# Fitting a minibinder to a Rhodococcus FabA-like protein

How can a small protein cover nonpolar side chains while satisfying the backbone groups and charges beside them? This site on a FabA-like protein from Rhodococcus poses that problem, with a strand edge, a helical surface and several loops lying close together. All structures and binding effects here are predictions from scoring modelled interfaces, not measurements.

Target sequence: MSAATPVATAIVIRPDADGAFEGSMVVDPDDPIFAGHYPGFPIYPGVCLAEVAHRVALTALGRPDIRLAEIESSRFLYPIAPGDRLLISGKAIGMRCAVDIHVAHQPQPVRAARVRLSFRSEDE

Starting binder, 92 residues: DREAYYFEVEFSIKKEGGHIILRVRGKDPNAPENSLFSFFVSAPVDDEGLEKFVKKVLDKFDSAFGYSYYYDESRELLRKLLLSFLRAVEKD

Predicted starting complex, target first:
């Protein structure tokens, strides 16, 4: 079994208007994180969702040489299971990004996370 | 029936006064006025302090969720990820 990274799944993002964006990913049902989180009741960890949001925000901001300054807030509102399809949307303005994550469900998506991040330039 | 056993989690990571402040709160969506757990941890902004801080945070999660102590690959993956966030916030 190969070593896994915390967030190895490709995240596809398409820009929209005024710094808005949307995208998606599928939670890998074979992600090794599920072995310990939690046996018999697998739930994608909130910290992993924060990394999804972090990577999405970096892509959406599109600026060289920035790094995370704060996780200003994050809320994890609905459990995400192996194989879930995540619908990602948000808005990037200046050095801040808001990311919303929904699980694709019938009859409508369910909000699973809201993350707000700020960044700073490494250039000073 | 995954909705029956879910609770909401809020958390933030900020730097203040040479310390990193992590706030975590778990809430029962059926009784939102009641916290299931809440903790606040600060650590010095240096590599040695961050390692101790991450261990303390993970120990609090294990305690809050009543989860097994045995060290496994899942806990190590979470440790690395949390540490990476903290190091990004630490850097001036």
């Amino acid at each position: 079994m190969s070593a896994a990274t915390p967030v190895a799944t490709a995240i596809v993002i398409r820009p929209d208007a005024d710094g808005a964006f949307e995208g998606s990913m599928v939670v890998d049902p074979d992600d090794p994180i599920f072995a310990g989180h939690y046996p018999g009741f697998p739930i994608y960890p909130g910290v992993c969702l924060a990394e999804v949001a972090h990577r999405v925000a970096l892509t959406a901001l599109g600026r060289p040489d920035i790094r995370l300054a704060e996780i200003e807030s994050s809320r994890f509102l609905y459990p995400i299971a192996p194989g879930d399809r995540l619908l990602i949307s948000g808005k990037a303005i200046g050095m801040r990004c808001a990311v919303d994550i929904h699980v694709a469900h019938q009859p409508q998506p369910v909000r699973a996370a809201r993350v707000r991040l700020s960044f700073r330039s490494e250039d000073e | 029936d995954r909705e029956a056993y879910y609770f909401e989690v809020e958390f933030s990571i900020k730097k203040e006064g040479g310390h990193i402040i992590l706030r975590v709160r778990g809430k029962d969506p059926n009784a939102p006025e009641n916290s299931l757990f809440s903790f606040f941890v600060s650590a010095p902004v240096d590599d040695e302090g961050l390692e101790k801080f991450v261990k303390k945070v993970l120990d609090k999660f294990d305690s809050a969720f009543g989860y097994s102590y045995y060290y496994d690959e899942s806990r190590e993956l979470l440790r690395k990820l949390l540490l990476s966030f903290l190091r990004a916030v630490e850097k001036d």

The binder meets the target through its first strand, its second helix and nearby loops. Each mutant is made from, and compared with, the best design so far, called the parent.

## 1. A31F

Problem: What happens when A31F puts an aromatic ring in a binder loop?

Solution: The mutant ranks worse and is dropped. Neither residue touches the target consistently. Elsewhere some packing is gained, but binder S74 loses hydrogen bonds to the backbone of target P32 and G36, and binder L77 leaves P32. The ring may act indirectly, by shifting the second helix.

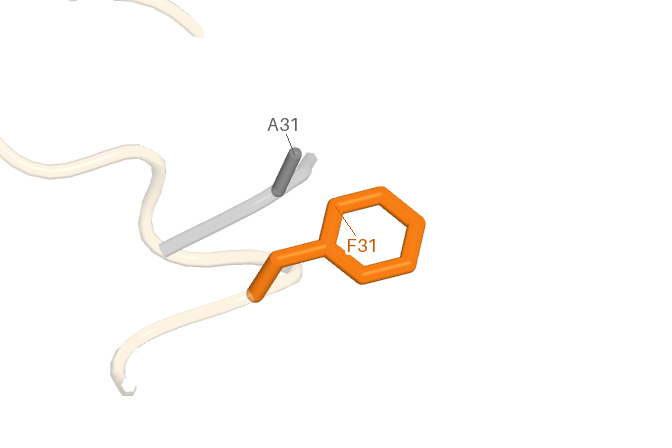
A31F, with the old side chain gray and the new one orange; target residues, blue in close-ups, are too distant to appear here. Only one of the repeated predictions is pictured each time, with dashes for its possible hydrogen bonds; the description keeps to bonds found in a majority of the models.

## 2. F11Y

Problem: How does F11Y, which adds a hydroxyl in the first strand, fare?

Solution: It ranks far worse, so the parent stays. Binder F11 nestles against target A50, I71, S74 and F76, and pairs its backbone with that of target S74. The tyrosine mutant cannot be placed reliably. This largely nonpolar pocket plausibly has neither room nor a partner for the hydroxyl.

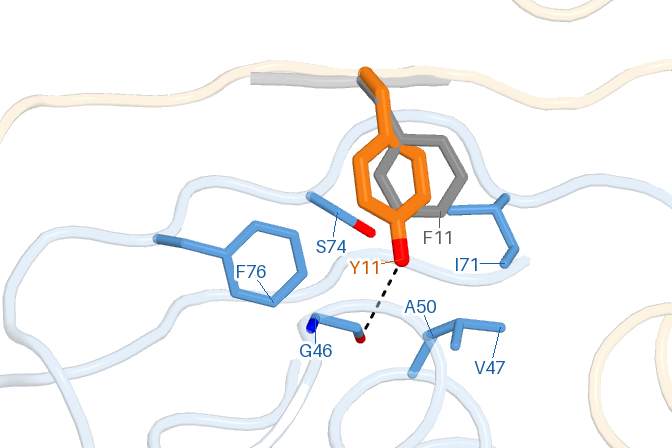
F11Y among target V47, A50, I71, S74 and F76.

## 3. K14Y

Problem: Farther along the strand, what does K14Y do by trading a positive charge for a ring?

Solution: The edit is expected to hurt and is discarded. Binder K14 lies against target E70 and E72, whereas tyrosine reaches only E70. Binder L81 and F85 also lose touch with target V47. A flexible, positive side chain probably suits these acidic neighbors better.

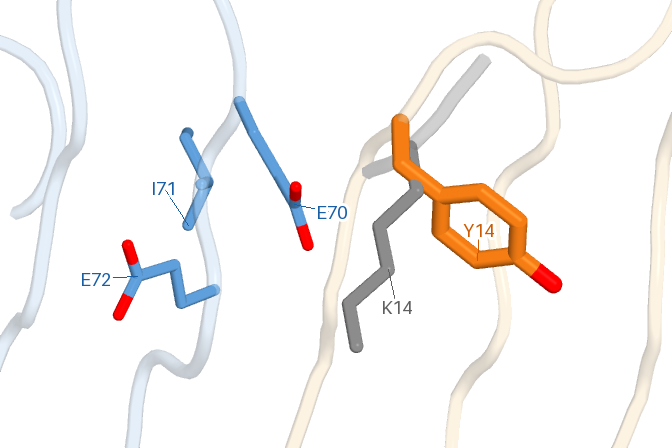
K14Y beside target E70, I71 and E72.

## 4. Y6V, I13V and A88Y

Problem: What comes of combining Y6V in a loop, I13V in the first strand and A88Y in the second helix?

Solution: This mutant is far inferior by the score, and none of its edits is kept. Both valines preserve the old contacts, V6 with target P79 and V13 with target I71. Binder Y88 meets target H54 and L68 but gives up alanine's backbone hydrogen bond to target R67, while binder F85 loses target V47. The blame cannot be assigned to one edit.

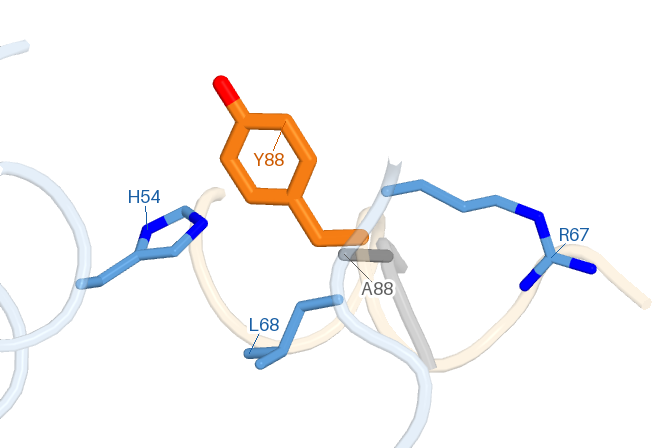
A88Y near target H54, R67 and L68.

## 5. V9E

Problem: How does the first strand respond when V9E introduces an acid?

Solution: The mutant ranks better and becomes the parent. Like valine, binder E9 rests against target F76 and hydrogen-bonds with it backbone to backbone, so local contacts do not explain the gain. Distant changes may contribute: binder L82 reaches target V47, binder D92 forms a salt bridge with target R120, and binder K27 no longer sits near the like charge of target R75.

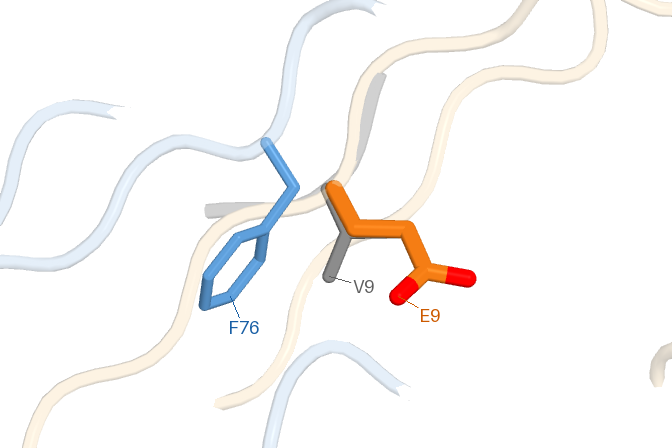
V9E next to target F76.

## 6. F11N

Problem: What follows when F11N replaces the strand's phenyl ring with a small amide?

Solution: It ranks worse, and F11 stays. Asparagine keeps the backbone hydrogen bond to target S74 but loses the ring's packing against target A50, I71, S74 and F76. Strand pairing alone apparently cannot make up for an unfilled pocket.

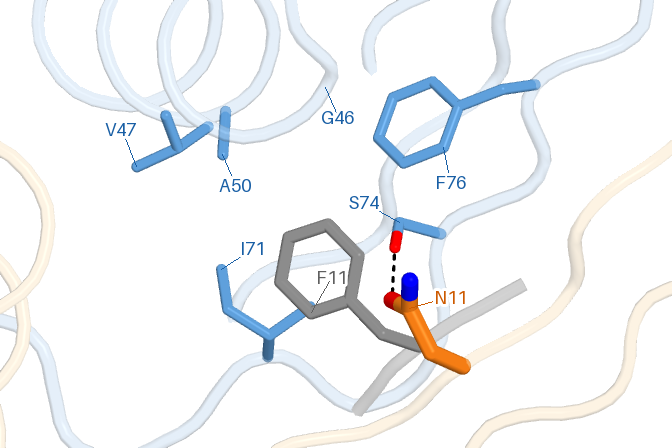
F11N with target V47, A50, I71, S74 and F76.

## 7. F85M

Problem: In the second helix, how does the flexible side chain introduced by F85M compare with a ring?

Solution: The two rank about level, and the parent is retained. Methionine keeps phenylalanine's contacts with target V47, A50, E51 and I71, though not with H54 or L68. Elsewhere, binder F65 gains target Y38, and binder K27 again approaches target R75. Nonpolar bulk may matter more here than aromaticity.

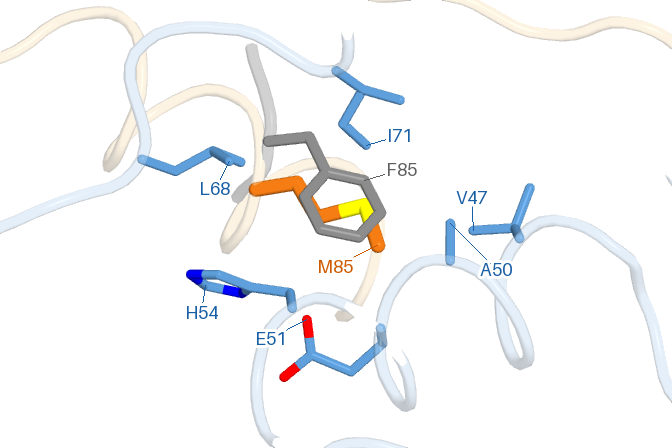
F85M facing target V47, A50, E51, H54, L68 and I71.

## 8. S68P, Y71N and L81I

Problem: What is the joint effect of the loop edits S68P and Y71N and the helix edit L81I?

Solution: Together they are expected to help, and all are carried forward. Binder position 68 makes no consistent contact before or after, and N71 only grazes target A35 and G36, where tyrosine had packed. Binder I81 keeps leucine's contacts with target V47, C48 and E51 and adds P6. Binder Y69 and L78 gain target P39 and V47, respectively. Proline may stiffen the loop, or isoleucine may fit better, but these effects cannot be separated.

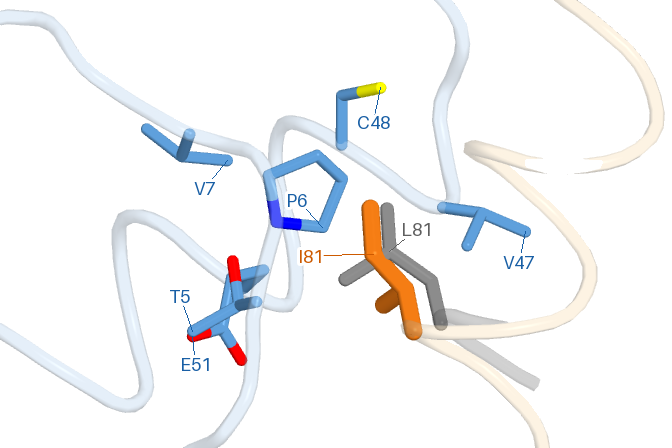
L81I near target P6, V47, C48 and E51.

## 9. F11T

Problem: Threonine is common in strands, so where does F11T rank?

Solution: It is inferior by the score and is set aside. As with asparagine, the backbone bond to target S74 survives while packing against target A50, I71, S74 and F76 disappears. Threonine seems too short and polar to stand in for the ring.

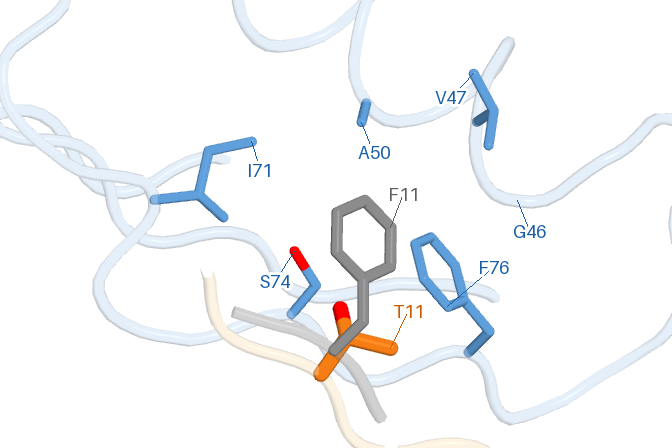
F11T amid target V47, A50, I71, S74 and F76.

## 10. I81F

Problem: Is enlarging a helix side chain through I81F expected to help or hurt?

Solution: It is expected to hurt, so I81 remains. Isoleucine touches target P6, V47, C48 and E51, but phenylalanine retains only C48. Binder A88 also loses its hydrogen bond to target R67 and its contact with L68. The rigid ring probably fits poorly where leucine and isoleucine both settle.

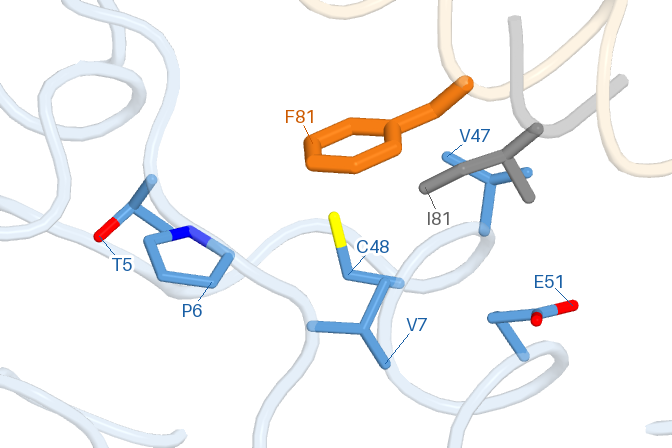
I81F alongside target P6, V47, C48 and E51.

## 11. K14D

Problem: What does reversing a charge in the first strand with K14D do?

Solution: The mutant ranks worse and is not kept. Aspartate loses lysine's contact with target E72 and puts a negative charge beside target E70. Repulsion may contribute, but neutral tyrosine also ranks worse, suggesting that lysine's own charge or reach is useful.

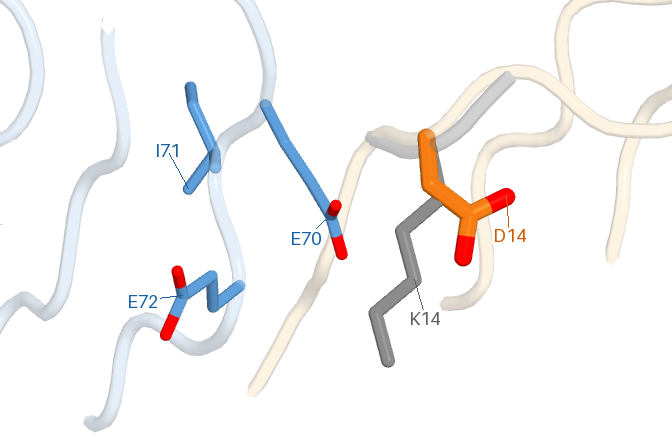
K14D opposite target E70, I71 and E72.

## 12. F85K

Problem: How does F85K, placing a positive charge on the second helix, compare with the parent?

Solution: It ranks far worse, leaving the parent in place. Lysine forms a salt bridge with target E51 and still touches H54 and L68, but loses the ring's contacts with A50 and I71. Methionine keeps those nonpolar partners and holds its rank. The salt bridge probably cannot repay the lost packing and the cost of partly burying a charge.

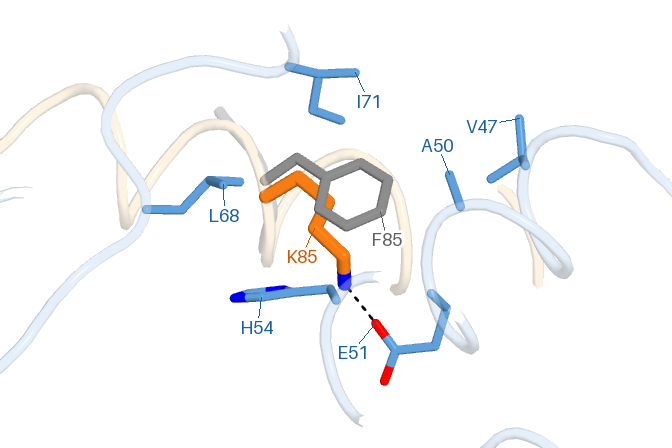
F85K among target A50, E51, H54, L68 and I71.

## 13. S12W

Problem: What happens when S12W adds a large ring to the first strand?

Solution: By the score the mutant is inferior, so serine stays. Binder S12 only brushes target I71 and E72, and tryptophan merely skims these and S73. Binder V89 gains target A69, but binder K14 loses target E72 and binder E3 loses target Y78. The added bulk appears to find no pocket.

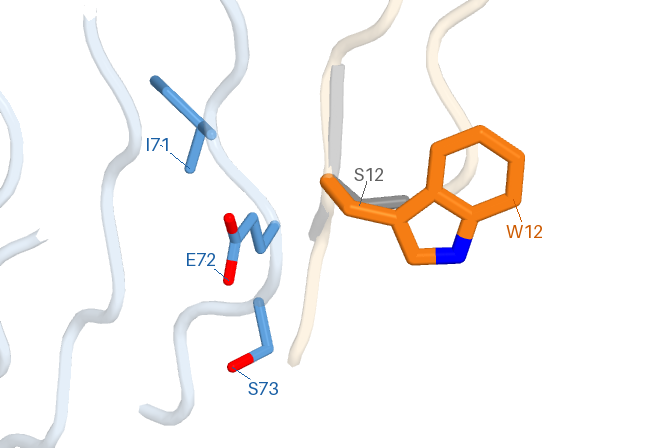
S12W beside target I71, E72 and S73.

## 14. F11S, F85M and A88Y

Problem: How does F11S in the strand combine with F85M and A88Y in the helix?

Solution: The combination ranks far worse and is discarded. In the parent, binder F11 and F85 both cover target A50 and I71, while A88 hydrogen-bonds through its backbone to target R67 and R120. The mutant has no dependable placement, so its contacts are unknown. Losing F11 is a plausible cause, given the other edits tried there, but serine is not tested alone.

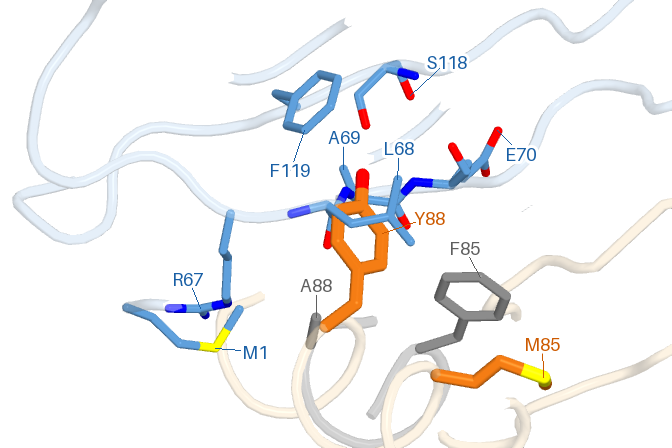
F85M and A88Y, with the mutant overlaid on the parent's pose, near target R67, L68, A69 and E70.

## 15. Y5F

Problem: What results when Y5F removes a hydroxyl from the binder's N-terminal loop?

Solution: This mutant is superior by the score and takes over as parent. Tyrosine has no lasting target contact, whereas phenylalanine settles against target F41. Binder Y67 and D92 gain packing with target Y38 and R120, respectively, although binder Y6 loses its hydrogen bond to the backbone of target F76. The less polar ring may leave water more readily to meet an aromatic partner.

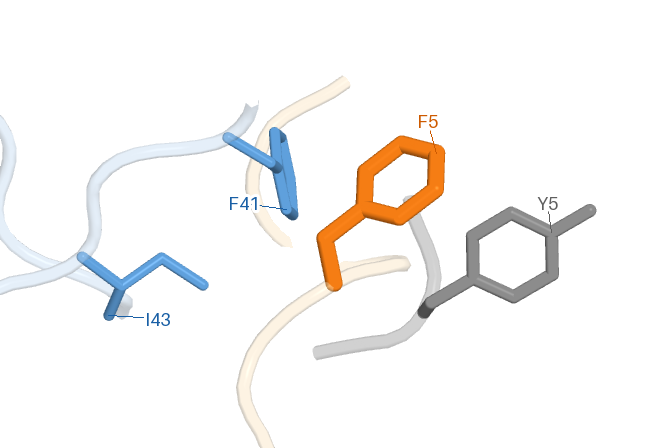
Y5F near target F41 and I43.

## 16. A88G

Problem: Near the end of the second helix, what is the effect of removing a methyl group with A88G?

Solution: The edit is expected to hurt greatly, and alanine stays. Binder A88 touches target L68 and makes a backbone hydrogen bond to target R67. Glycine loses both and bonds to target R120 instead. Despite new contacts elsewhere, binder K91 stops packing against R67 and binder D92 loses its salt bridge to R120. Glycine's flexibility may loosen this end of the helix.

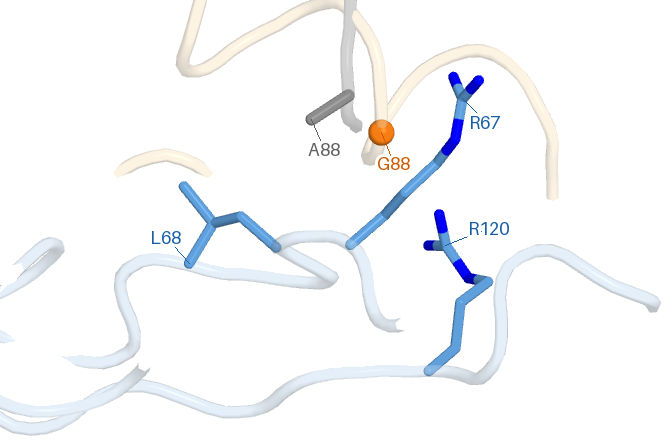
A88G with target R67, L68 and R120.

## 17. E3D

Problem: How does E3D, shortening an acid in the N-terminal loop, fare?

Solution: Its rank is essentially unchanged, so the parent stands. Binder E3 only grazes target Y78 and P79, and aspartate makes no persistent contact. Binder E10 loses its salt bridge to target R75, with little apparent net effect. Position 3 seems peripheral.

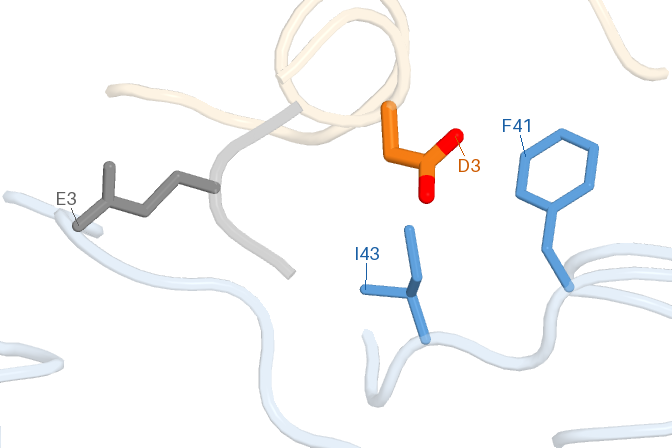
E3D, with the parent overlaid on the mutant's pose, and target F41 and I43.

## What this target wants

The best design is mutant 15, which carries Y5F, V9E, S68P, Y71N and L81I. It ranks far better than the start, and its interface is predicted with confidence.

Final sequence: DREAFYFEEEFSIKKEGGHIILRVRGKDPNAPENSLFSFFVSAPVDDEGLEKFVKKVLDKFDSAFGYPYYNDESRELLRKILLSFLRAVEKD

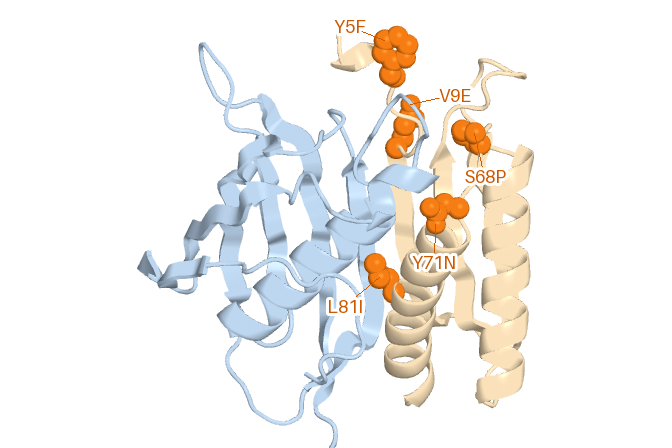
The whole final complex, with the target pale blue, the binder pale orange and side chains that differ from the start as orange spheres.

The predictions favor a binder strand whose positions 9, 11 and 13 pair with the backbone of target F76, S74 and I71. Position 11 does best with phenylalanine, position 14 with lysine beside target E70 and E72, and position 9 with glutamate rather than valine, for unclear reasons.

On the binder's helix, they favor a branched aliphatic residue at 81 against target V47 and C48, phenylalanine or methionine at 85 over target A50 and I71, and alanine at 88 by target R67 and L68. In the N-terminal loop, they favor phenylalanine at 5 against target F41. The final model also has hydrogen bonds from binder S74 and salt bridges from binder R2, E10 and D92, though no edit tests these directly.

The predictions argue against a hydroxyl or a small polar side chain at binder position 11, tyrosine or aspartate at 14, lysine at 85, glycine at 88, and large rings at 12, 31 or 81.